# Antibody variants against a Cupin 2 conserved barrel domain-containing protein

The target is a Cupin 2 conserved barrel domain-containing protein from Actinomycetes.

Target (residues written without a prefix): MTTNNLYTLADRLLEQAREARAGRASETVRGHGDRLRETVIALLAGQALNDHESPGEATLQVLRGEVRLTVPAGPDGTGGGEAALVAGDRTDIPPMRHGLSADTDAVVLLTVAL

Starting antibody Fv (heavy chain H:, light chain L:, each numbered sequentially): VH: QVQLQESGPGLVKPSETLSLTCTVSGFSAKNYLIHWVRQAPGKGLEWLGVIFTNGSTSYNTPFTSRLTISVDTSKNQFSLKLSSVTAADTAVYYCARMYKGSLDHWGQGTLVTVSS VL: EIVLTQSPDFQSVTPKEKVTITCRASQSVYKQLHWYQQKPDQSPKLLIKHATYLQSGIPSRFSGSGSGTDFTLTINSLEAEDAATYYCQQSYTRLGTFGQGTKLEIK

Backbone model:
Amino acid sequence: MTTNNLYTLADRLLEQAREARAGRASETVRGHGDRLRETVIALLAGQALNDHESPGEATLQVLRGEVRLTVPAGPDGTGGGEAALVAGDRTDIPPMRHGLSADTDAVVLLTVAL
Amino acid sequence: QVQLQESGPGLVKPSETLSLTCTVSGFSAKNYLIHWVRQAPGKGLEWLGVIFTNGSTSYNTPFTSRLTISVDTSKNQFSLKLSSVTAADTAVYYCARMYKGSLDHWGQGTLVTVSS
Amino acid sequence: EIVLTQSPDFQSVTPKEKVTITCRASQSVYKQLHWYQQKPDQSPKLLIKHATYLQSGIPSRFSGSGSGTDFTLTINSLEAEDAATYYCQQSYTRLGTFGQGTKLEIK
Repeated sequence: MTTNNLYTLADRLLEQAREARAGRASETVRGHGDRLRETVIALLAGQALNDHESPGEATLQVLRGEVRLTVPAGPDGTGGGEAALVAGDRTDIPPMRHGLSADTDAVVLLTVAL
Repeated sequence: QVQLQESGPGLVKPSETLSLTCTVSGFSAKNYLIHWVRQAPGKGLEWLGVIFTNGSTSYNTPFTSRLTISVDTSKNQFSLKLSSVTAADTAVYYCARMYKGSLDHWGQGTLVTVSS
Repeated sequence: EIVLTQSPDFQSVTPKEKVTITCRASQSVYKQLHWYQQKPDQSPKLLIKHATYLQSGIPSRFSGSGSGTDFTLTINSLEAEDAATYYCQQSYTRLGTFGQGTKLEIK
């Protein structure tokens, strides 16, 4: 059994992001061989992740800062958009391509059920 | 080489709109946040606003009704418009690039004087 | 809204002295606090990012410390070219707030 304080991890990942060329850092806290996967991701302000497809059901929780989640419209032209999220916010991620960008230095928890 | 350069008229009449352009080179305008900052003569730095990579903006509270920041990514240019200017808007205006959370490159600044 | 208050507003200093400038935030900005130097008639220049990281090309006599609400810029052995105005700035929110500035002059 492993216990993580997500805010302590968030501060460490922001420090790692400050040292990284890409201005990003992440750590998987649950995932190797598991159906439920959890990754903490730090982004310095102005940084983004490339569009990704979720391999299953997913949620995003903001631990620090402000981010934007971009979801393209569905095949029928509905469901797309952009959500601005702040610390404390949590949202479902649709099972399609999505992008994430940081308006401030930010940390999020990505949870995926495979 | 990362460069930013502000340009615009040096003199603007009261009640008119101040219009400035920030031309950037050495990076693509679509990939970076640009901040606008001004400095009245003999005074400190005053943050005006930022434009994000998706084109949305955030403005300093006193300026929300008068300020418009925009981008033309095809020209690698950012624009600032400040309407209904008064003598209090006389300042050097800067654009600056945000990279990894800090303003790592600044333009040379352009002085705008608001006078009859 | 986050207010950054610098101290002192002005200081007359002697070369080779250690100089300390403080910045106090009205609420925690964690480590999202940056320091800029502005020499007369020049644009601001980034000195310290994220409270403690020295920007490339900045002399090692400059250092930053602090987190949360209290931050310090230190010049360990002042040189004549360090006469300038120094500003702190927070990036914790989407509003890029600056401190009011600290002017250093050489005696």

All structures and binding outcomes here are computed predictions, untested by experiment.

## Variant 1

Is binding to the target enhanced by H:K100→Q?

Result: No, predicted binding is diminished. In CDR-H3, H:K100 hydrogen-bonds to the backbone of target residues A20 and R21 and lies against R21, G23 and L44. The glutamine variant cannot be placed reliably, suggesting that lysine's reach or charge matters.

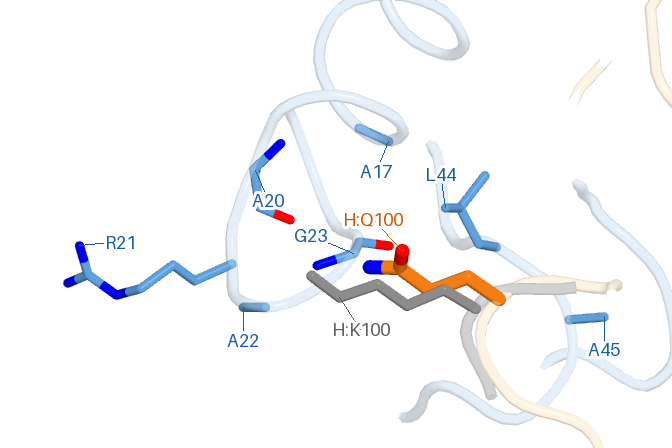
H:K100→Q overlaid on the earlier pose near A20, R21 and L44, with the old side chain gray, the new one orange and target residues blue. The close-ups each come from a single predicted structure, whose polar contacts are dashed; only those that persist from model to model count as bonds in the text.

## Variant 2

Does H:K100→E + L:K31→V help, hurt or make no difference?

Result: It is predicted to hurt. The replacements reverse the charge facing the A20–R21 backbone and remove the CDR-L1 lysine resting against R18. No dependable arrangement emerges, and neither can be blamed alone.

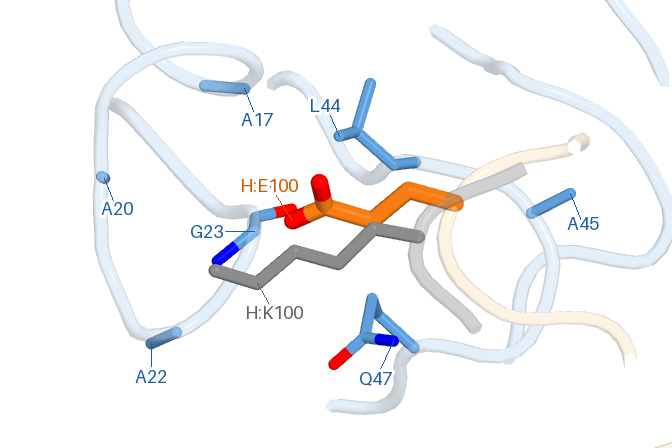
H:K100→E overlaid on the earlier pose near A20, G23 and L44.

## Variant 3

Does H:N54→S leave affinity intact?

Result: Predicted affinity actually increases greatly. In CDR-H2, asparagine hydrogen-bonds to E82, whereas serine bonds to R68. The shorter hydroxyl side chain may fit better beside the arginine, although L:R94 loses its packing against D103. This becomes the best design so far.

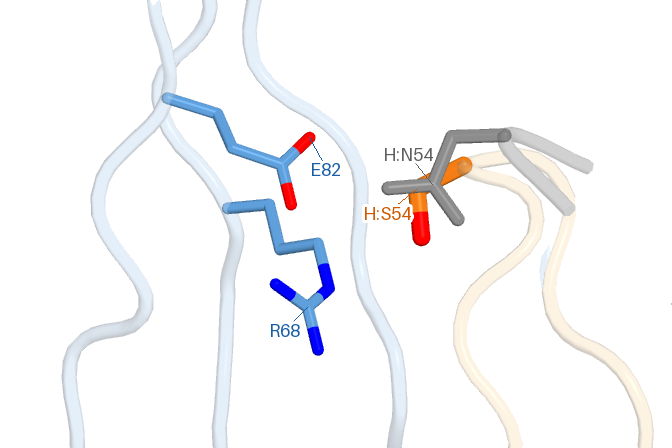
H:N54→S with R68 and E82.

## Variant 4

Is the interaction likely to be reinforced by H:L33→M + H:Y99→S + L:Q32→N?

Result: Yes, it is predicted to be reinforced. Flexible H:M33 in CDR-H1 grazes A45 and A102 as well as leucine's neighbours G46 and D103. H:S99 trades faint contact with R21 and Q47 for A45, while L:N32 only brushes R18 and D105, where glutamine packed against D105.

H:K100 gains a backbone-to-backbone hydrogen bond with A45 and packing against Q47, but loses its bond to A20. The credit cannot be divided, and all three replacements carry forward.

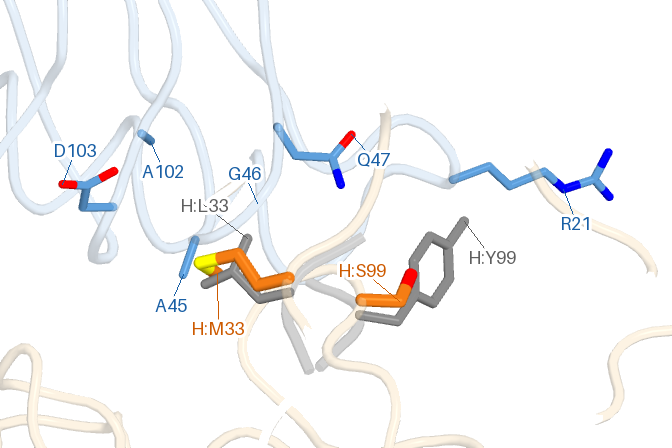
H:L33→M + H:Y99→S with R21, A45, G46 and D103.

## Variant 5

Does H:S99→Y + L:N32→D enhance binding?

Result: Yes, modelled binding is enhanced. The restored H:Y99 brushes R21 instead of A45. L:D32 puts a negative charge near D105, which would normally be unfavorable. However, L:H50 gains a hydrogen bond to D105 and H:K100 regains its bond to A20, perhaps outweighing the repulsion and their lost packing against L44 and Q47, respectively. Both replacements join the best design so far.

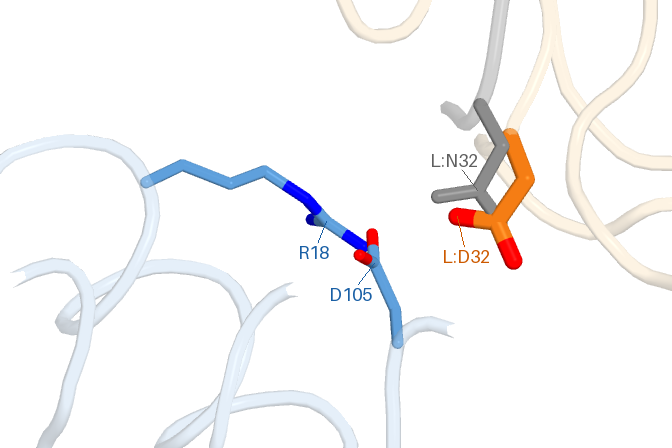
L:N32→D with R18 and D105.

## Variant 6

How does L:K31→D rate: helpful, harmful or neutral?

Result: Very harmful, by prediction. Lysine packs against R18; aspartate forms salt bridges with R18 and R64 but sits near the like-charged E15. Despite other new contacts, H:S54 loses its bond to R68, and H:K100 its bond to R21 and packing against G23. The salt bridges may come at the cost of shifting the wider interface.

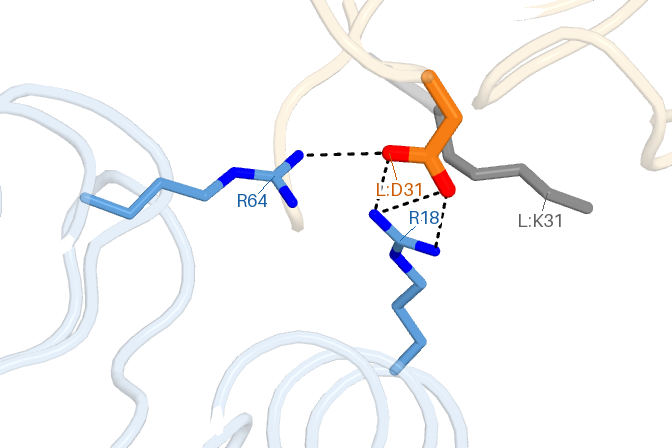
L:K31→D with R18 and R64.

## Variant 7

Is affinity preserved with H:F52→L + L:R94→G?

Result: No, computed affinity drops sharply. H:L52 keeps phenylalanine's contact with D103 and adds R68, but glycine in CDR-L3 gives up arginine's salt bridges to E66 and D103. H:S54 and H:S56 also lose their bonds to R68. These polar losses plausibly explain the drop, though neither replacement is tested alone.

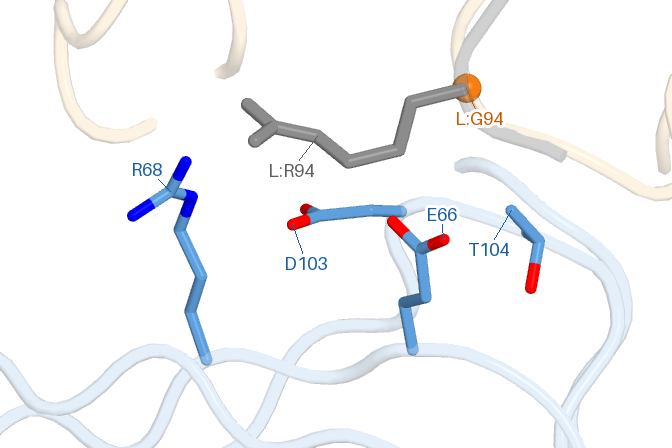
L:R94→G with E66, R68, D103 and T104.

## Variant 8

Is H:S56→A likely to strengthen the interaction?

Result: No, the predicted interaction stays about the same. Serine hydrogen-bonds to R68, while alanine merely grazes R68 and E82, so that bond appears dispensable. The best design so far keeps serine.

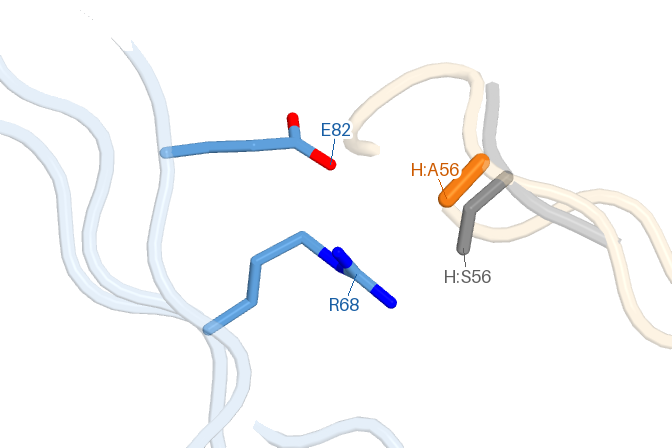
H:S56→A with R68 and E82.

## Variant 9

Is binding enhanced by H:F52→K + H:G101→Y?

Result: No, predicted binding is greatly diminished. The ring lying against D103 is removed, and a bulky ring replaces the glycine skimming A45 and D105. Crowding is possible, but the complex is too uncertain to show it.

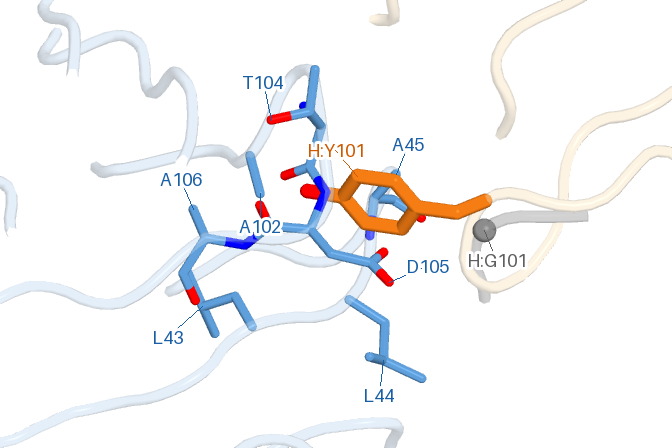
H:G101→Y overlaid on the earlier pose near L44, A45 and D105.

## Variant 10

Does H:F52→L + L:D32→R help, hurt or change nothing?

Result: It hurts badly in the prediction. Arginine might seem a better neighbour for D105 than aspartate, yet the variant has no reliable placement. Its length may be a problem, as may losing the H:F52 ring against D103.

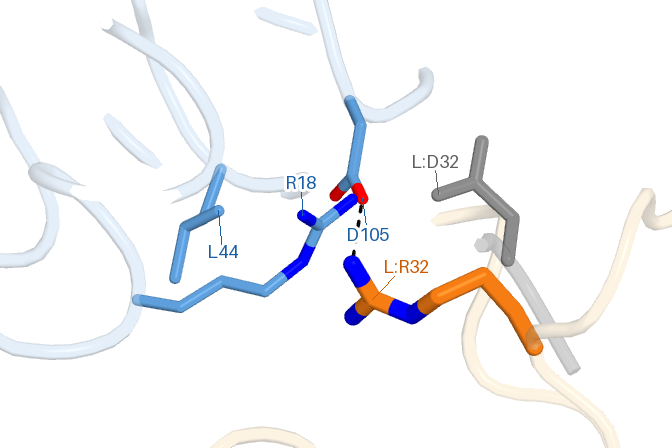
L:D32→R with R18, L44 and D105.

## Variant 11

Does H:G101→M + L:Y92→T + L:R94→H leave affinity intact?

Result: No, expected affinity falls steeply. Methionine adds bulk near A45 and D105, threonine replaces a ring brushing R64 and T104, and mostly neutral histidine is unlikely to sustain arginine's salt bridges. With the arrangement unresolved, their separate effects are unknown.

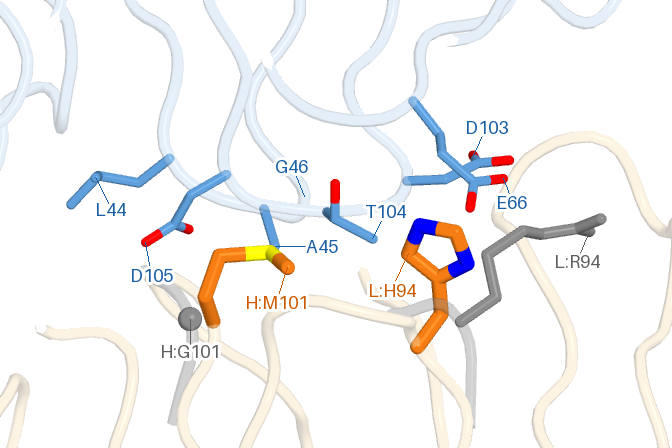
L:R94→H + H:G101→M overlaid on the earlier pose near A45, E66, D103 and D105.

## Variant 12

Is the interaction likely to be reinforced by L:H50→D?

Result: No, it is predicted to be severely undermined. This CDR-L2 histidine rests against R18 and hydrogen-bonds to D105. Aspartate's contacts cannot be assigned, but it lacks the ring and probably repels D105, especially with L:D32 already near that residue.

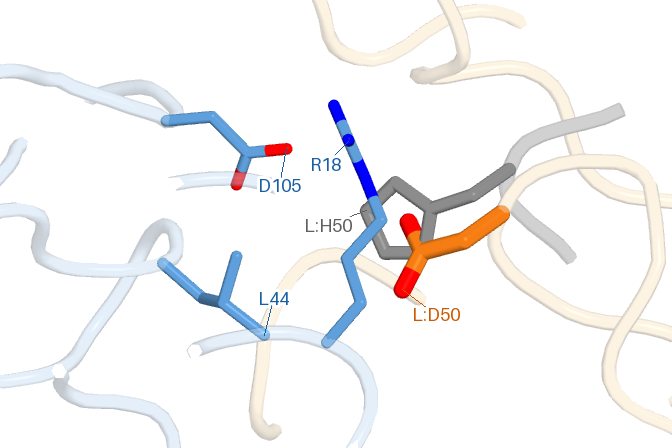
L:H50→D with R18, L44 and D105.

## Variant 13

Does H:S56→F enhance binding?

Result: No, modelled binding is much diminished. Phenylalanine packs against R68 and E82 in place of serine's bond to R68. Since alanine loses that bond without evident cost, the likelier problem is a large nonpolar ring among charged residues.

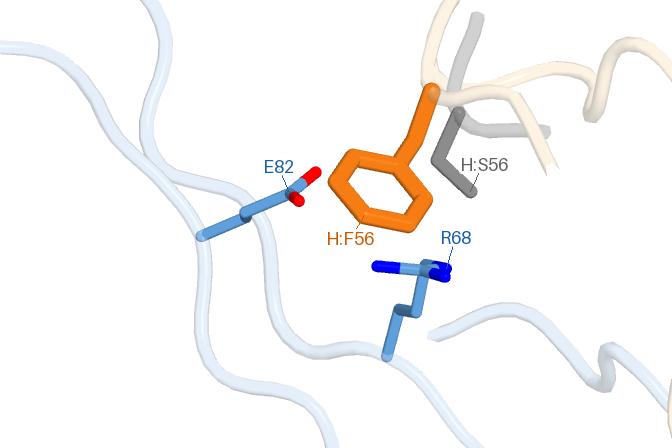
H:S56→F with R68 and E82.

## Variant 14

How does H:N31→L + H:K100→W + L:H50→W rate: helpful, harmful or neutral?

Result: The prediction is strongly harmful. H:N31 only grazes G46, but the tryptophans replace residues that hydrogen-bond to A20, R21 and D105. Those losses seem the likelier cause, though no trustworthy structure confirms it.

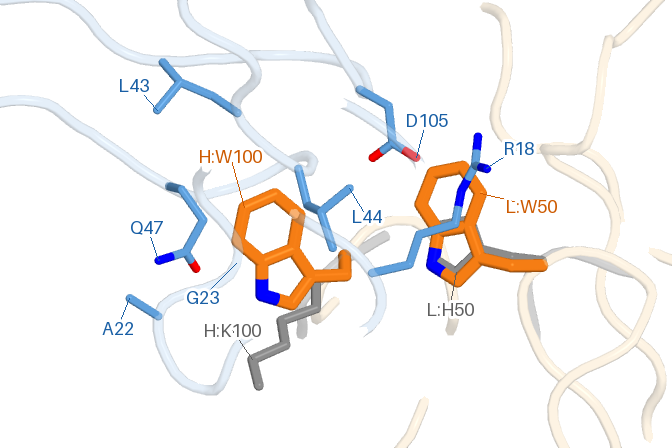
H:K100→W + L:H50→W overlaid on the earlier pose near R18, G23, L44 and D105.

## Variant 15

Does H:K100→W alone preserve affinity?

Result: No, predicted affinity drops sharply. This replacement by itself leaves the binder without a convincing placement. A broad, uncharged ring probably cannot reach past G23 and L44 to bond with the A20–R21 backbone as lysine does.

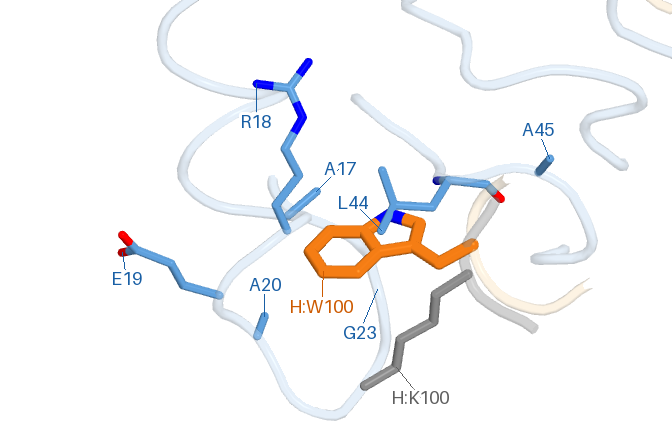
H:K100→W overlaid on the earlier pose near A20, G23 and L44.

## Variant 16

Is H:F52→Y + H:S56→G + L:R94→Y likely to reinforce the interaction?

Result: No, the computed interaction is far weaker. The original residues supply packing against D103, a bond to R68 and salt bridges to E66 and D103, respectively. The new contacts are uncertain, but losing arginine's charge is one plausible cause.

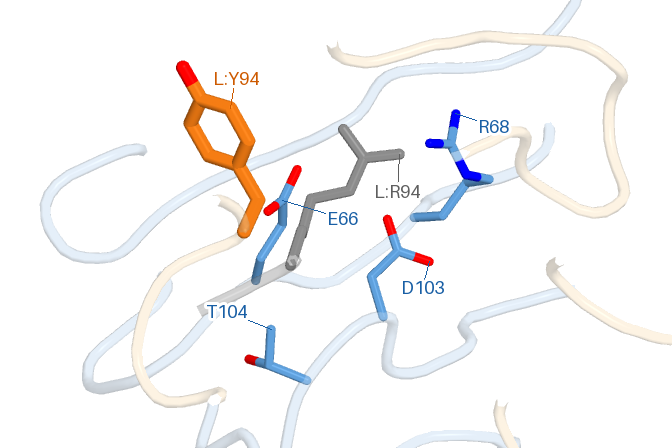
L:R94→Y with E66, R68, D103 and T104.

## Variant 17

Is binding enhanced by H:S56→W + L:Y30→D + L:R94→K?

Result: No, predicted binding is greatly diminished. H:W56 packs against R68 and E82 and bonds to E82 instead of R68. L:D30 keeps tyrosine's contact with R64 and adds a salt bridge, while L:K94 bridges to E66 but no longer to D103. These mixed changes do not readily explain so large a loss, though bulk at H:56 also fares poorly in variant 13.

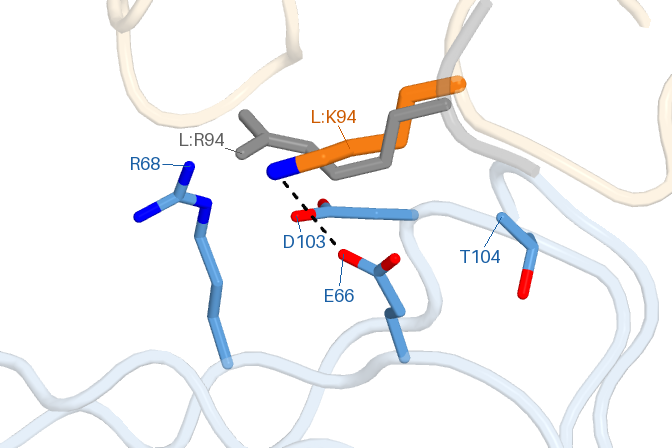
L:R94→K with E66, R68, D103 and T104.

## Variant 18

Does H:G101→A + L:R94→Y help, hurt or make no difference?

Result: It is predicted to hurt severely. Tyrosine removes the charge paired with E66 and D103, and alanine adds a methyl near A45 and D105. Either could contribute, and the complex cannot be modelled with confidence.

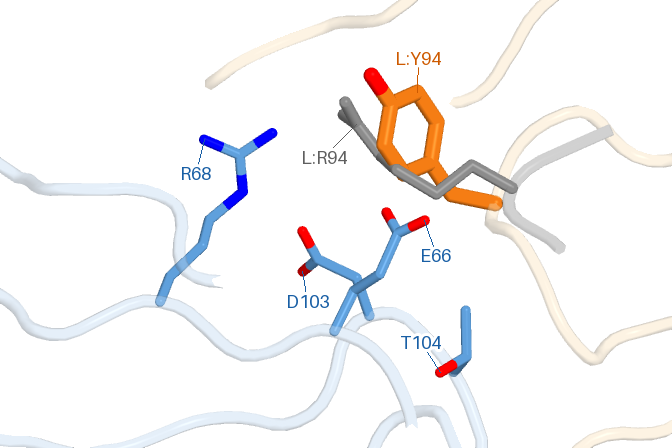
L:R94→Y with E66, R68, D103 and T104.

## What the predictions favor

The best design overall is variant 5: VH: QVQLQESGPGLVKPSETLSLTCTVSGFSAKNYMIHWVRQAPGKGLEWLGVIFTSGSTSYNTPFTSRLTISVDTSKNQFSLKLSSVTAADTAVYYCARMYKGSLDHWGQGTLVTVSS VL: EIVLTQSPDFQSVTPKEKVTITCRASQSVYKDLHWYQQKPDQSPKLLIKHATYLQSGIPSRFSGSGSGTDFTLTINSLEAEDAATYYCQQSYTRLGTFGQGTKLEIK

It differs from the start by H:L33→M + H:N54→S + L:Q32→D, with far better predicted binding and a confidently modelled interface.

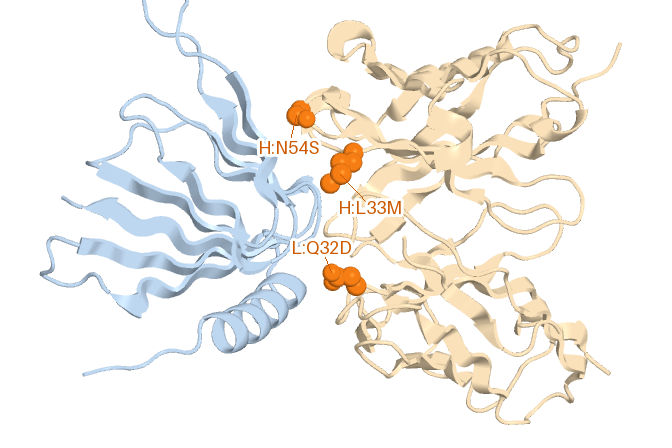
The final complex, with the target pale blue, the binder pale orange and side chains that differ from the start as orange spheres.

The predictions favor small side chains facing R68: serine at H:54, the clearest single gain, and serine or alanine at H:56. They favor lysine at H:100 to bond with the A20–R21 backbone, and histidine at L:50 to meet R18 and D105.

Arginine at L:94 pairs with E66 and D103, phenylalanine at H:52 covers D103, and glycine at H:101 lies close to A45. Support for these, as for H:M33 and L:D32, comes only from combined replacements. L:Y30 and L:K31 rest against R64 and R18, respectively, while the unvaried L:Y53 hydrogen-bonds to helical E15 and E19.

The predictions disfavor large rings at H:56, acids at L:31 or L:50, and glutamine, glutamate or tryptophan at H:100. A new salt bridge appears to be a poor trade when it disturbs hydrogen bonds elsewhere in the interface.